# Designing a minibinder against an SMP-30/gluconolactonase-like domain

The target was an SMP-30/Gluconolactonase/LRE-like region domain-containing protein from Hypocreomycetidae; the stretch shown may be one domain of it.

Target sequence: MTIPNTPGWSPDGKTLYVTHSSAREIFAFDFDTESGEISNKRIFYTHDGSGEPDGFRVDVQGFLWQAVYGEGRVIRIDPKTAKIVGEVKVPTKNTTCVQFVGTELVITTAEDGEGEGTSREYGGHVFKVDVGIQGLRLYEFKP

Starting binder, 83 residues: GTVTRRIRYKDGSSTKTLKFKAPAPARVTFDIDFDVDVTVSVEVYDVDGRKFMSFSLRFSKDDDSVRLNILLEPGQSFKLTLR

Predicted structure:
Amino acid sequence: MTIPNTPGWSPDGKTLYVTHSSAREIFAFDFDTESGEISNKRIFYTHDGSGEPDGFRVDVQGFLWQAVYGEGRVIRIDPKTAKIVGEVKVPTKNTTCVQFVGTELVITTAEDGEGEGTSREYGGHVFKVDVGIQGLRLYEFKP
Amino acid sequence: GTVTRRIRYKDGSSTKTLKFKAPAPARVTFDIDFDVDVTVSVEVYDVDGRKFMSFSLRFSKDDDSVRLNILLEPGQSFKLTLR
């Protein structure tokens, strides 16, 4: 079963990112802001680990904040190098998505009923952490 | 309560570590000024000493400052590291 992909755009709207969870990849596309055409599909990021990239958001500096389902973490990925330059860890494995409220990152998780310890205890909880960086407001760039 | 601390991290600074434990619900605000690239790490611990949450973020000197609010429940503690 394919998990639905959530798209995200670079701050200038010229790069579109799409996560493909089962492939553990984030694809990037060139996006023509005048025509709406999508081209030049490429692998932007390949996740090395047991977890699956799930929901993500882009910050005002263009970095991707990617929830990694099964690893209890959100990673910050540099758009120029595709390297991980930041991380947020929570006490439950099944991190599903992130949202920004100003500089606060809101992290959603799924239940881990078959898990142990804190992962079972905190599964399904929502976590908030101030990361000091503002999220990109997508609808302000999409009429 | 709210506690505010200001930190300057500049060229030639060594690793800086700060610890805090909250007897009651607290918001600890850090205003961090820097003129070099810096990695800001925060580890939050529960009353039983288990790590509850952590983050580690690299900031460019061109960002020159960051404001962080760390929210703590009673009995939680944190360690802030700059390097």

Nothing here was measured at the bench: the structures and the binding outcomes alike are computed predictions.

## Strand 5 against the target's Trp65 and Val131

F52I, L57R and R67Y, binder against the target: no predicted change from the parent, which here was the starting design. The parent stayed in place. Binder Phe52, on strand 5, had rested on target Pro91, Tyr122 and Phe127; Ile52 made only light contact there. Leu57, further along the strand, had been buried against Trp65, Gly86 and Val131. Arg57 instead hydrogen-bonded to the backbone of Val131 and Gly132 and lay against Ile133, though close to the like-charged target Arg76. Residue 67 touched the target only lightly either way. The new polar contacts may have offset the lost hydrophobic ones.

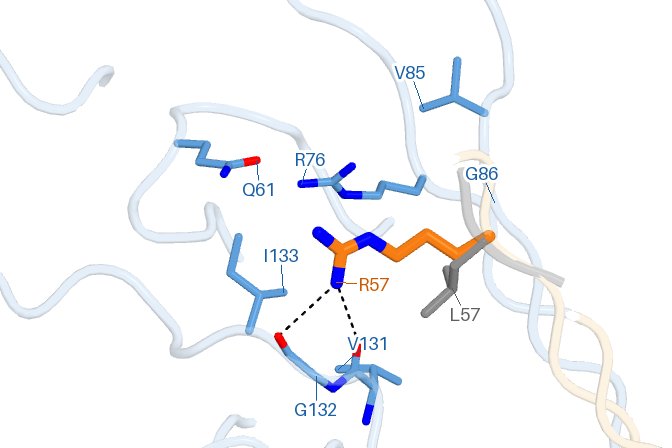
Close-up of L57R, with the old side chain in gray, the new one in orange and target residues including Arg76, Val131 and Gly132 in blue. Throughout, dashed lines are the polar contacts of just the one model drawn; the text goes by what most predictions agree on, which may be fewer bonds.

Binding to the target after F55V, L57A and L68I was predicted, tentatively, to be much reduced, so the parent was kept. Val55 held the contacts that Phe55 had made with target Val88 and Val129. Ala57, however, lost the packing on Trp65 and Val131 and only grazed Val85 and Gly86. On strand 6, Ile68 had a looser hold on Val131 than Leu68, and neighboring Asn69 lost its backbone hydrogen bond to Asp130. Binder Asp46 gained a hydrogen bond to Tyr122. Alanine is probably too small to fill the space at 57, but the three edits were not separated.

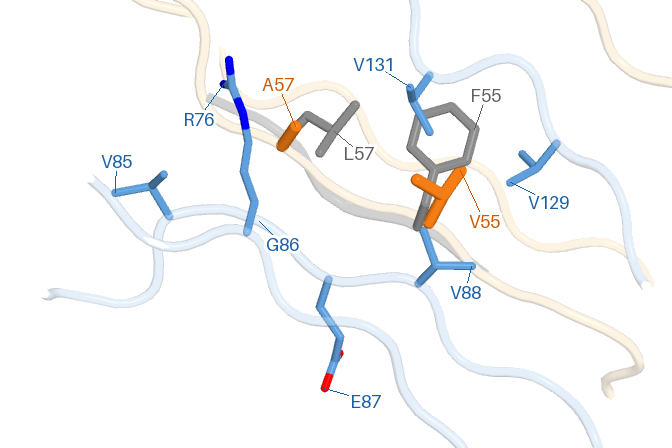
Close-up of F55V and L57A, with target residues including Val88, Val129 and Val131.

## Phe52 and Arg58, toward the target's Tyr122 and Val85

Here is the call for F52G, R58Q and L71R: predicted binding was flat, and the parent did not change. Gly52 has no side chain, and the packing on Pro91, Tyr122 and Phe127 shrank to a light touch on Lys89 and Pro91. Gln58 kept the backbone pairing with target Val85 and added side-chain packing on it. On strand 6, Arg71 formed a salt bridge with Glu104, which Leu71 had only brushed. That charge pair may have helped make up for the missing aromatic ring.

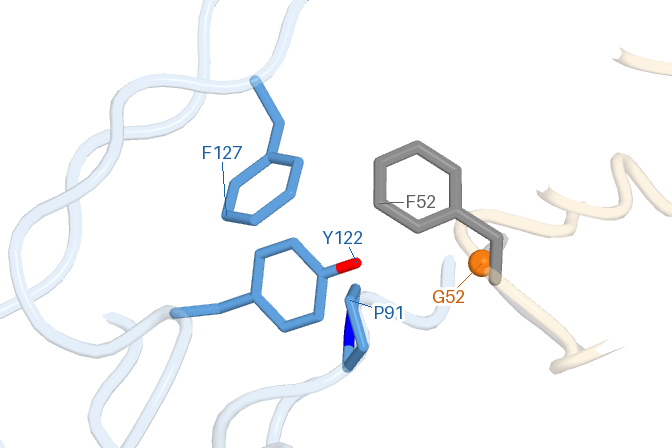
Close-up of F52G, with target residues Pro91, Tyr122 and Phe127.

Binding to the target was examined next for the F52M and R58K mutant, and the predicted result was parity with the parent, which again stayed. Met52 still packed on Pro91 and Tyr122 but no longer on Phe127. Lys58 preserved the backbone pairing with Val85 and also packed on that residue. Methionine is flexible and hydrophobic, so it could plausibly cover much of the surface that phenylalanine had covered.

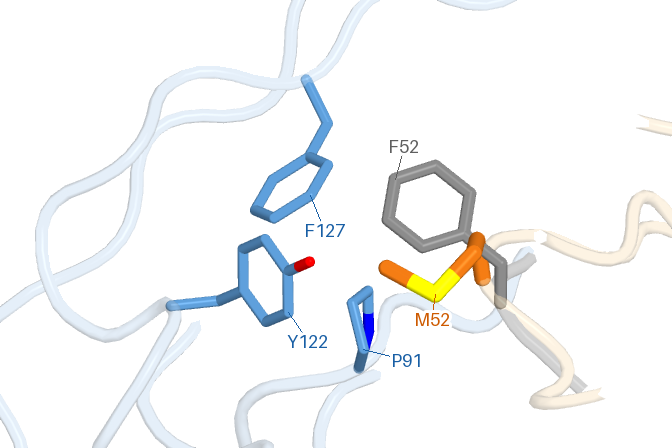
Close-up of F52M, with target residues Pro91, Tyr122 and Phe127.

## Residues 55 and 59, along the target's Val129 to Ile133

The predicted binding call for F55Q and F59Y against the target was a gain, and both edits were carried into a new parent. Phe55 had packed on Val88 and Val129. Gln55 kept Val88, gave up Val129, and made a side-chain hydrogen bond to the backbone of Asp130. Near the end of strand 5, Tyr59 stayed packed on Ile133, as Phe59 had been, and added a side-chain hydrogen bond to the backbone of Val131. Both edits paired a polar group with target backbone while keeping some packing, a likely reason for the gain, though their shares cannot be divided.

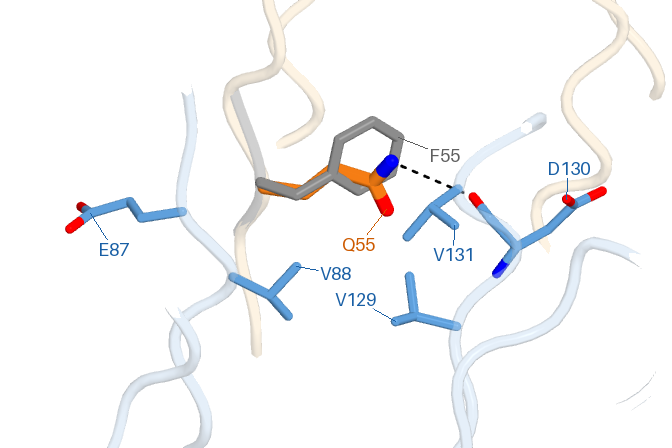
Close-up of F55Q, with target residues including Val88, Val129 and Asp130.

## Met53 and Val66, on strands 5 and 6

R50L, M53N and L68S, binder against the target: a predicted regression from the parent, so none was kept. Arg50, in the loop before strand 5, had formed a salt bridge with Glu121; Leu50 only skimmed Thr118. Met53 had packed on Val90, Phe127 and Val129, of which Asn53 kept only Val129. Ser68 lost Leu68's contact with Val131. Tyr59 also let go of Val131 and Ile133, while binder Arg27 gained salt bridges with Glu104 and Asp130. Small polar side chains probably suited these hydrophobic patches poorly.

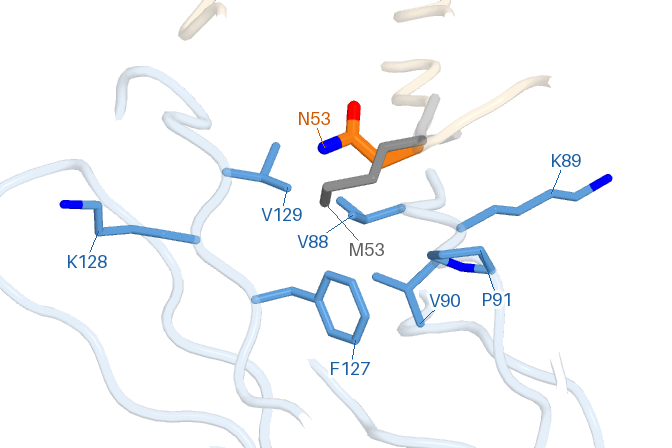
Close-up of M53N, with target residues including Val90, Phe127 and Val129.

Binding to the target after F52M and V66S was predicted, tentatively, to be much reduced, and the parent stood. Met52 again held Pro91 and Tyr122 without Phe127. Val66, on strand 6, had packed on Gly132; Ser66 made no lasting contact. The side-chain hydrogen bonds from Gln55 to Asp130 and from Tyr59 to Val131 were lost as well. Since F52M had appeared earlier in a mutant that held level, suspicion falls on V66S, where a smaller, polar residue replaced a hydrophobic one. The two were never tested apart.

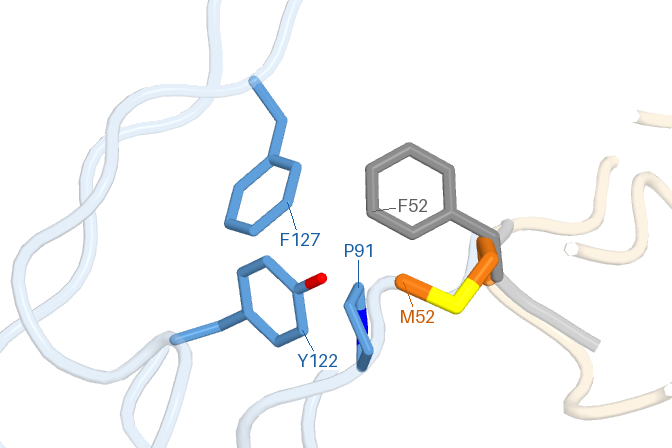
Close-up of F52M, with target residues Pro91, Tyr122 and Phe127.

## Residue 57, between the target's Trp65 and Val131

Here is the call for A26T, L57I and L71F: predicted binding was up, and all three edits entered the new parent. Ile57 kept Leu57's packing on Trp65 and Val131 but not on Gly86. Residue 26, on strand 3, had no steady contact with the target before or after, and residue 71 only brushed Glu104 in both forms. Met53 lost its packing on Val129. These contacts do not explain the gain, and no single edit can be credited with it.

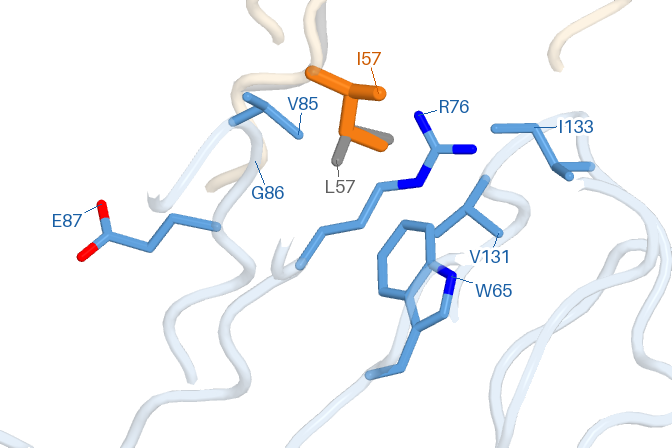
Close-up of L57I, with target residues including Trp65, Gly86 and Val131.

Binding to the target was examined for the F52Y, M53F and I57V mutant, and the predicted result was a loss relative to the parent, which was retained. Tyr52 kept all three of Phe52's partners. Phe53 swapped Met53's packing on Val90 and Phe127 for packing on Val129. Val57 stayed on Trp65 but lost Val131, perhaps because it is smaller than isoleucine. The loss came despite a new hydrogen bond from Asp46 to Tyr122 and a salt bridge from Arg50 to Glu121.

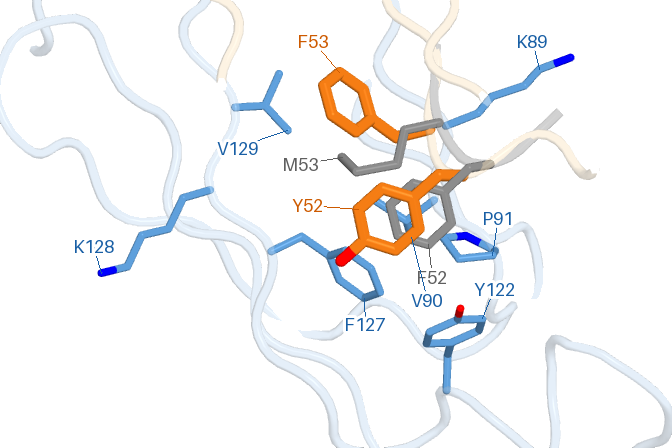
Close-up of F52Y and M53F, with target residues including Val90, Tyr122, Phe127 and Val129.

The predicted binding call for I57V, R58K and Y59V against the target was a large loss, leaving the parent as it was. Here Val57 touched only Val85 and Gly86, and lightly. Lys58 kept the backbone pairing with Val85. Val59 lost both the hydrogen bond to Val131 and the packing on Ile133, as expected of a smaller side chain with no polar group. Asp63 and Val66 also lost their contacts with Gln61 and Gly132. The damage was broad, so it cannot be pinned on one edit.

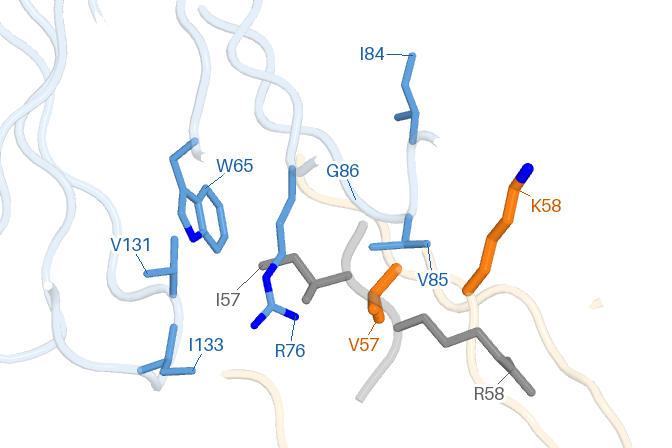
Close-up of I57V and R58K, with target residues including Trp65, Val85 and Val131.

## Strand 6 at Val131, and the start of strand 5

S56D, D63N and L68R, binder against the target: a predicted regression from the parent, which remained. Asp56 kept the backbone pairing with target Glu87, and Asn63 kept the hydrogen bond to Gln61. Arg68 still packed on Val131 and even added a side-chain hydrogen bond to the backbone of Asp130. The listed contacts therefore do not account for the loss; one possibility is that Asp56 set a negative charge near that of Glu87.

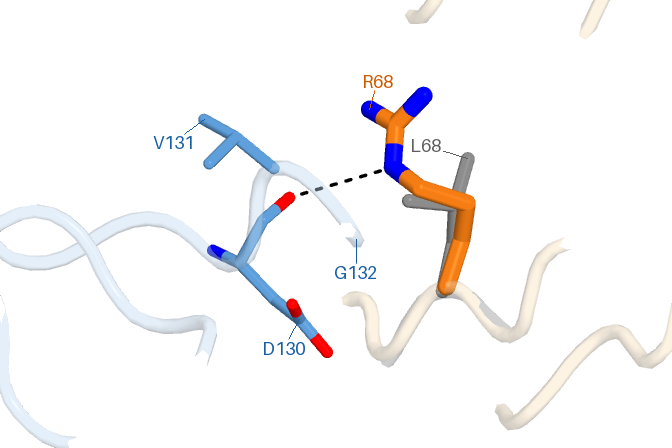
Close-up of L68R, with target residues Asp130, Val131 and Gly132.

Binding to the target after F52D and M53K was predicted, tentatively, to be much reduced, and the parent was kept. In the parent, Phe52 packed on Pro91, Tyr122 and Phe127, and Met53 on Val90 and Phe127. The model could not place the mutant reliably, so its new contacts cannot be read. Two adjacent charges facing a largely hydrophobic patch offer a plausible reason.

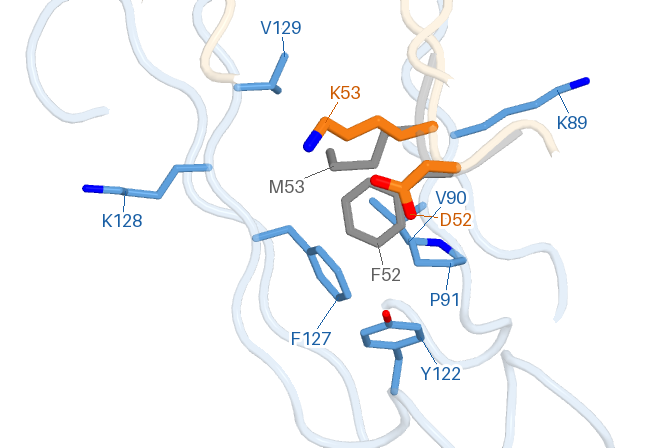
Close-up of M53K and F52D, laid onto the earlier design's pose, with target residues including Val90, Pro91, Tyr122 and Phe127.

## The target's Tyr122 and Asp130

Here is the call for T2S, D46E and F78L: predicted binding was up, and the three edits were carried forward. Residues 2 and 78 had no steady contact with the target before or after. Asp46, on strand 4, had none in the parent, whereas Glu46 hydrogen-bonded to Tyr122. The longer acidic side chain may simply reach farther. Asn69 lost some packing on Asp130 but kept its hydrogen bonds. The new contact points to D46E, without proving that it was responsible.

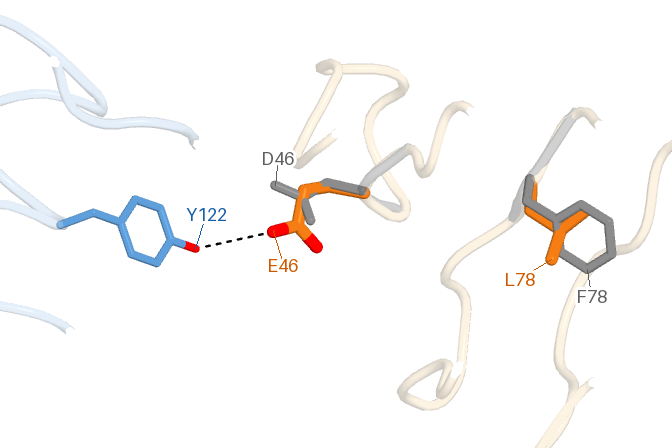
Close-up of D46E and F78L, with target residue Tyr122.

Binding to the target was examined for the F52H, I57H and N69F mutant, and the predicted result was a large loss relative to the parent, which stayed. The parent's Ile57 packed on Trp65 and Val131, while Asn69, on strand 6, hydrogen-bonded to Asp130 through both backbone and side chain. No dependable placement emerged for the mutant. Phenylalanine cannot replace asparagine's side-chain hydrogen bond, which may have contributed, but the histidines at 52 and 57 changed at the same time.

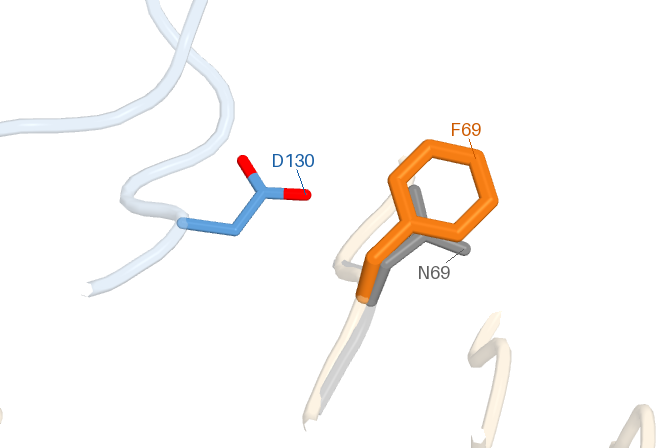
Close-up of N69F, laid onto the earlier design's pose, with target residue Asp130.

## The paired backbones and their flanks

The predicted binding call for F52I, S56K and V66L against the target was a large loss, and the parent held. Ile52 made only light contact with Lys89, Val90 and Pro91. Lys56 kept the backbone pairing with Glu87. Leu66 lost Val66's packing on Gly132, and Met53 lost Val90. F52I had been part of an earlier mutant that held level, which draws attention to the other two edits. Leucine may be too large for the spot beside Gly132.

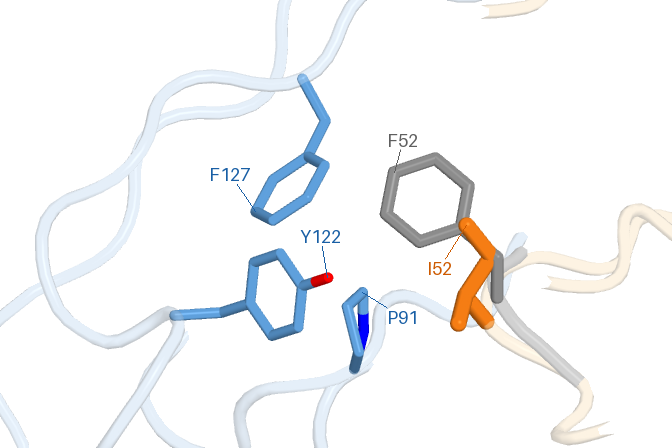
Close-up of F52I, with target residues Pro91, Tyr122 and Phe127.

E46R, Q55E and R58S, binder against the target: a large predicted regression from the parent, so none was adopted. The parent had Glu46 bonded to Tyr122, Gln55 packed on Val88 and bonded to the backbone of Asp130, and Arg58 paired through its backbone with Val85. The mutant's pose was too uncertain to show what replaced these. Glu55 would bring a negative charge toward Asp130, a plausible source of repulsion.

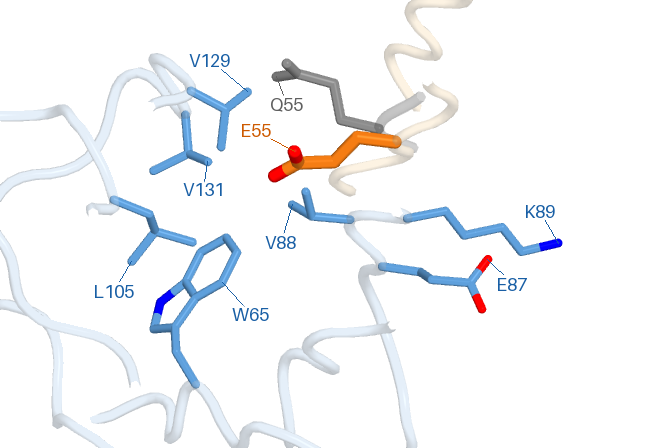
Close-up of Q55E, laid onto the earlier design's pose, with target residues including Glu87, Val88 and Val129.

## The final design

The best design overall was the parent left by T2S, D46E and F78L, which also carried F55Q, F59Y, A26T, L57I and L71F. It was predicted to bind far better than the starting design, with a confidently modelled interface.

Final binder: GSVTRRIRYKDGSSTKTLKFKAPAPTRVTFDIDFDVDVTVSVEVYEVDGRKFMSQSIRYSKDDDSVRLNIFLEPGQSLKLTLR

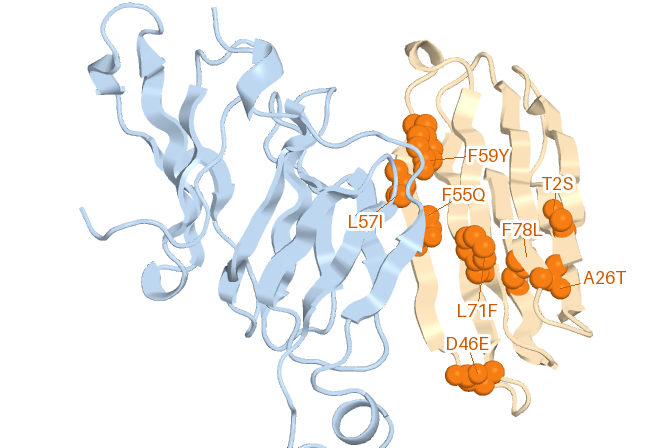
The whole final complex, with the target in pale blue, the binder in pale orange and the side chains that differ from the start as orange spheres.

## What this target wants from a binder

The predictions favor a strand 5 whose backbone pairs with target Val85, Glu87 and Lys89 through binder residues 58, 56 and 54. That pairing was not enough by itself, since several weaker mutants kept it. At 58, glutamine and lysine each appeared in mutants that held level, so arginine does not look essential.

Between those positions, side chains matter. Position 57 favors a medium-sized hydrophobic residue that reaches both Trp65 and Val131. Isoleucine came with a gain, while alanine, valine and histidine appeared only in losing mutants; arginine held level by making other contacts. Positions 55 and 59 favor side chains that combine packing with a hydrogen bond to target backbone, as glutamine and tyrosine did. Methionine remains the best-supported choice at 53, where asparagine, phenylalanine and lysine all came with losses.

Position 52 is more forgiving: isoleucine, glycine and methionine each appeared in a mutant that held level. Aspartate and histidine there came only with large losses, always alongside other edits.

On strand 6, the predictions favor valine at 66, leucine at 68 and asparagine at 69, next to Gly132, Val131 and Asp130. Every replacement tried at these sites came with a loss, though never alone. Glutamate at 46 is a promising partner for Tyr122.

The main things to avoid are charges facing the patch around Val90 and Phe127, an added negative charge near Glu87 or Asp130, and side chains too small to keep hold of Trp65 and Val131. Because the edits were tested in groups, these are leads for single-edit tests, not settled rules.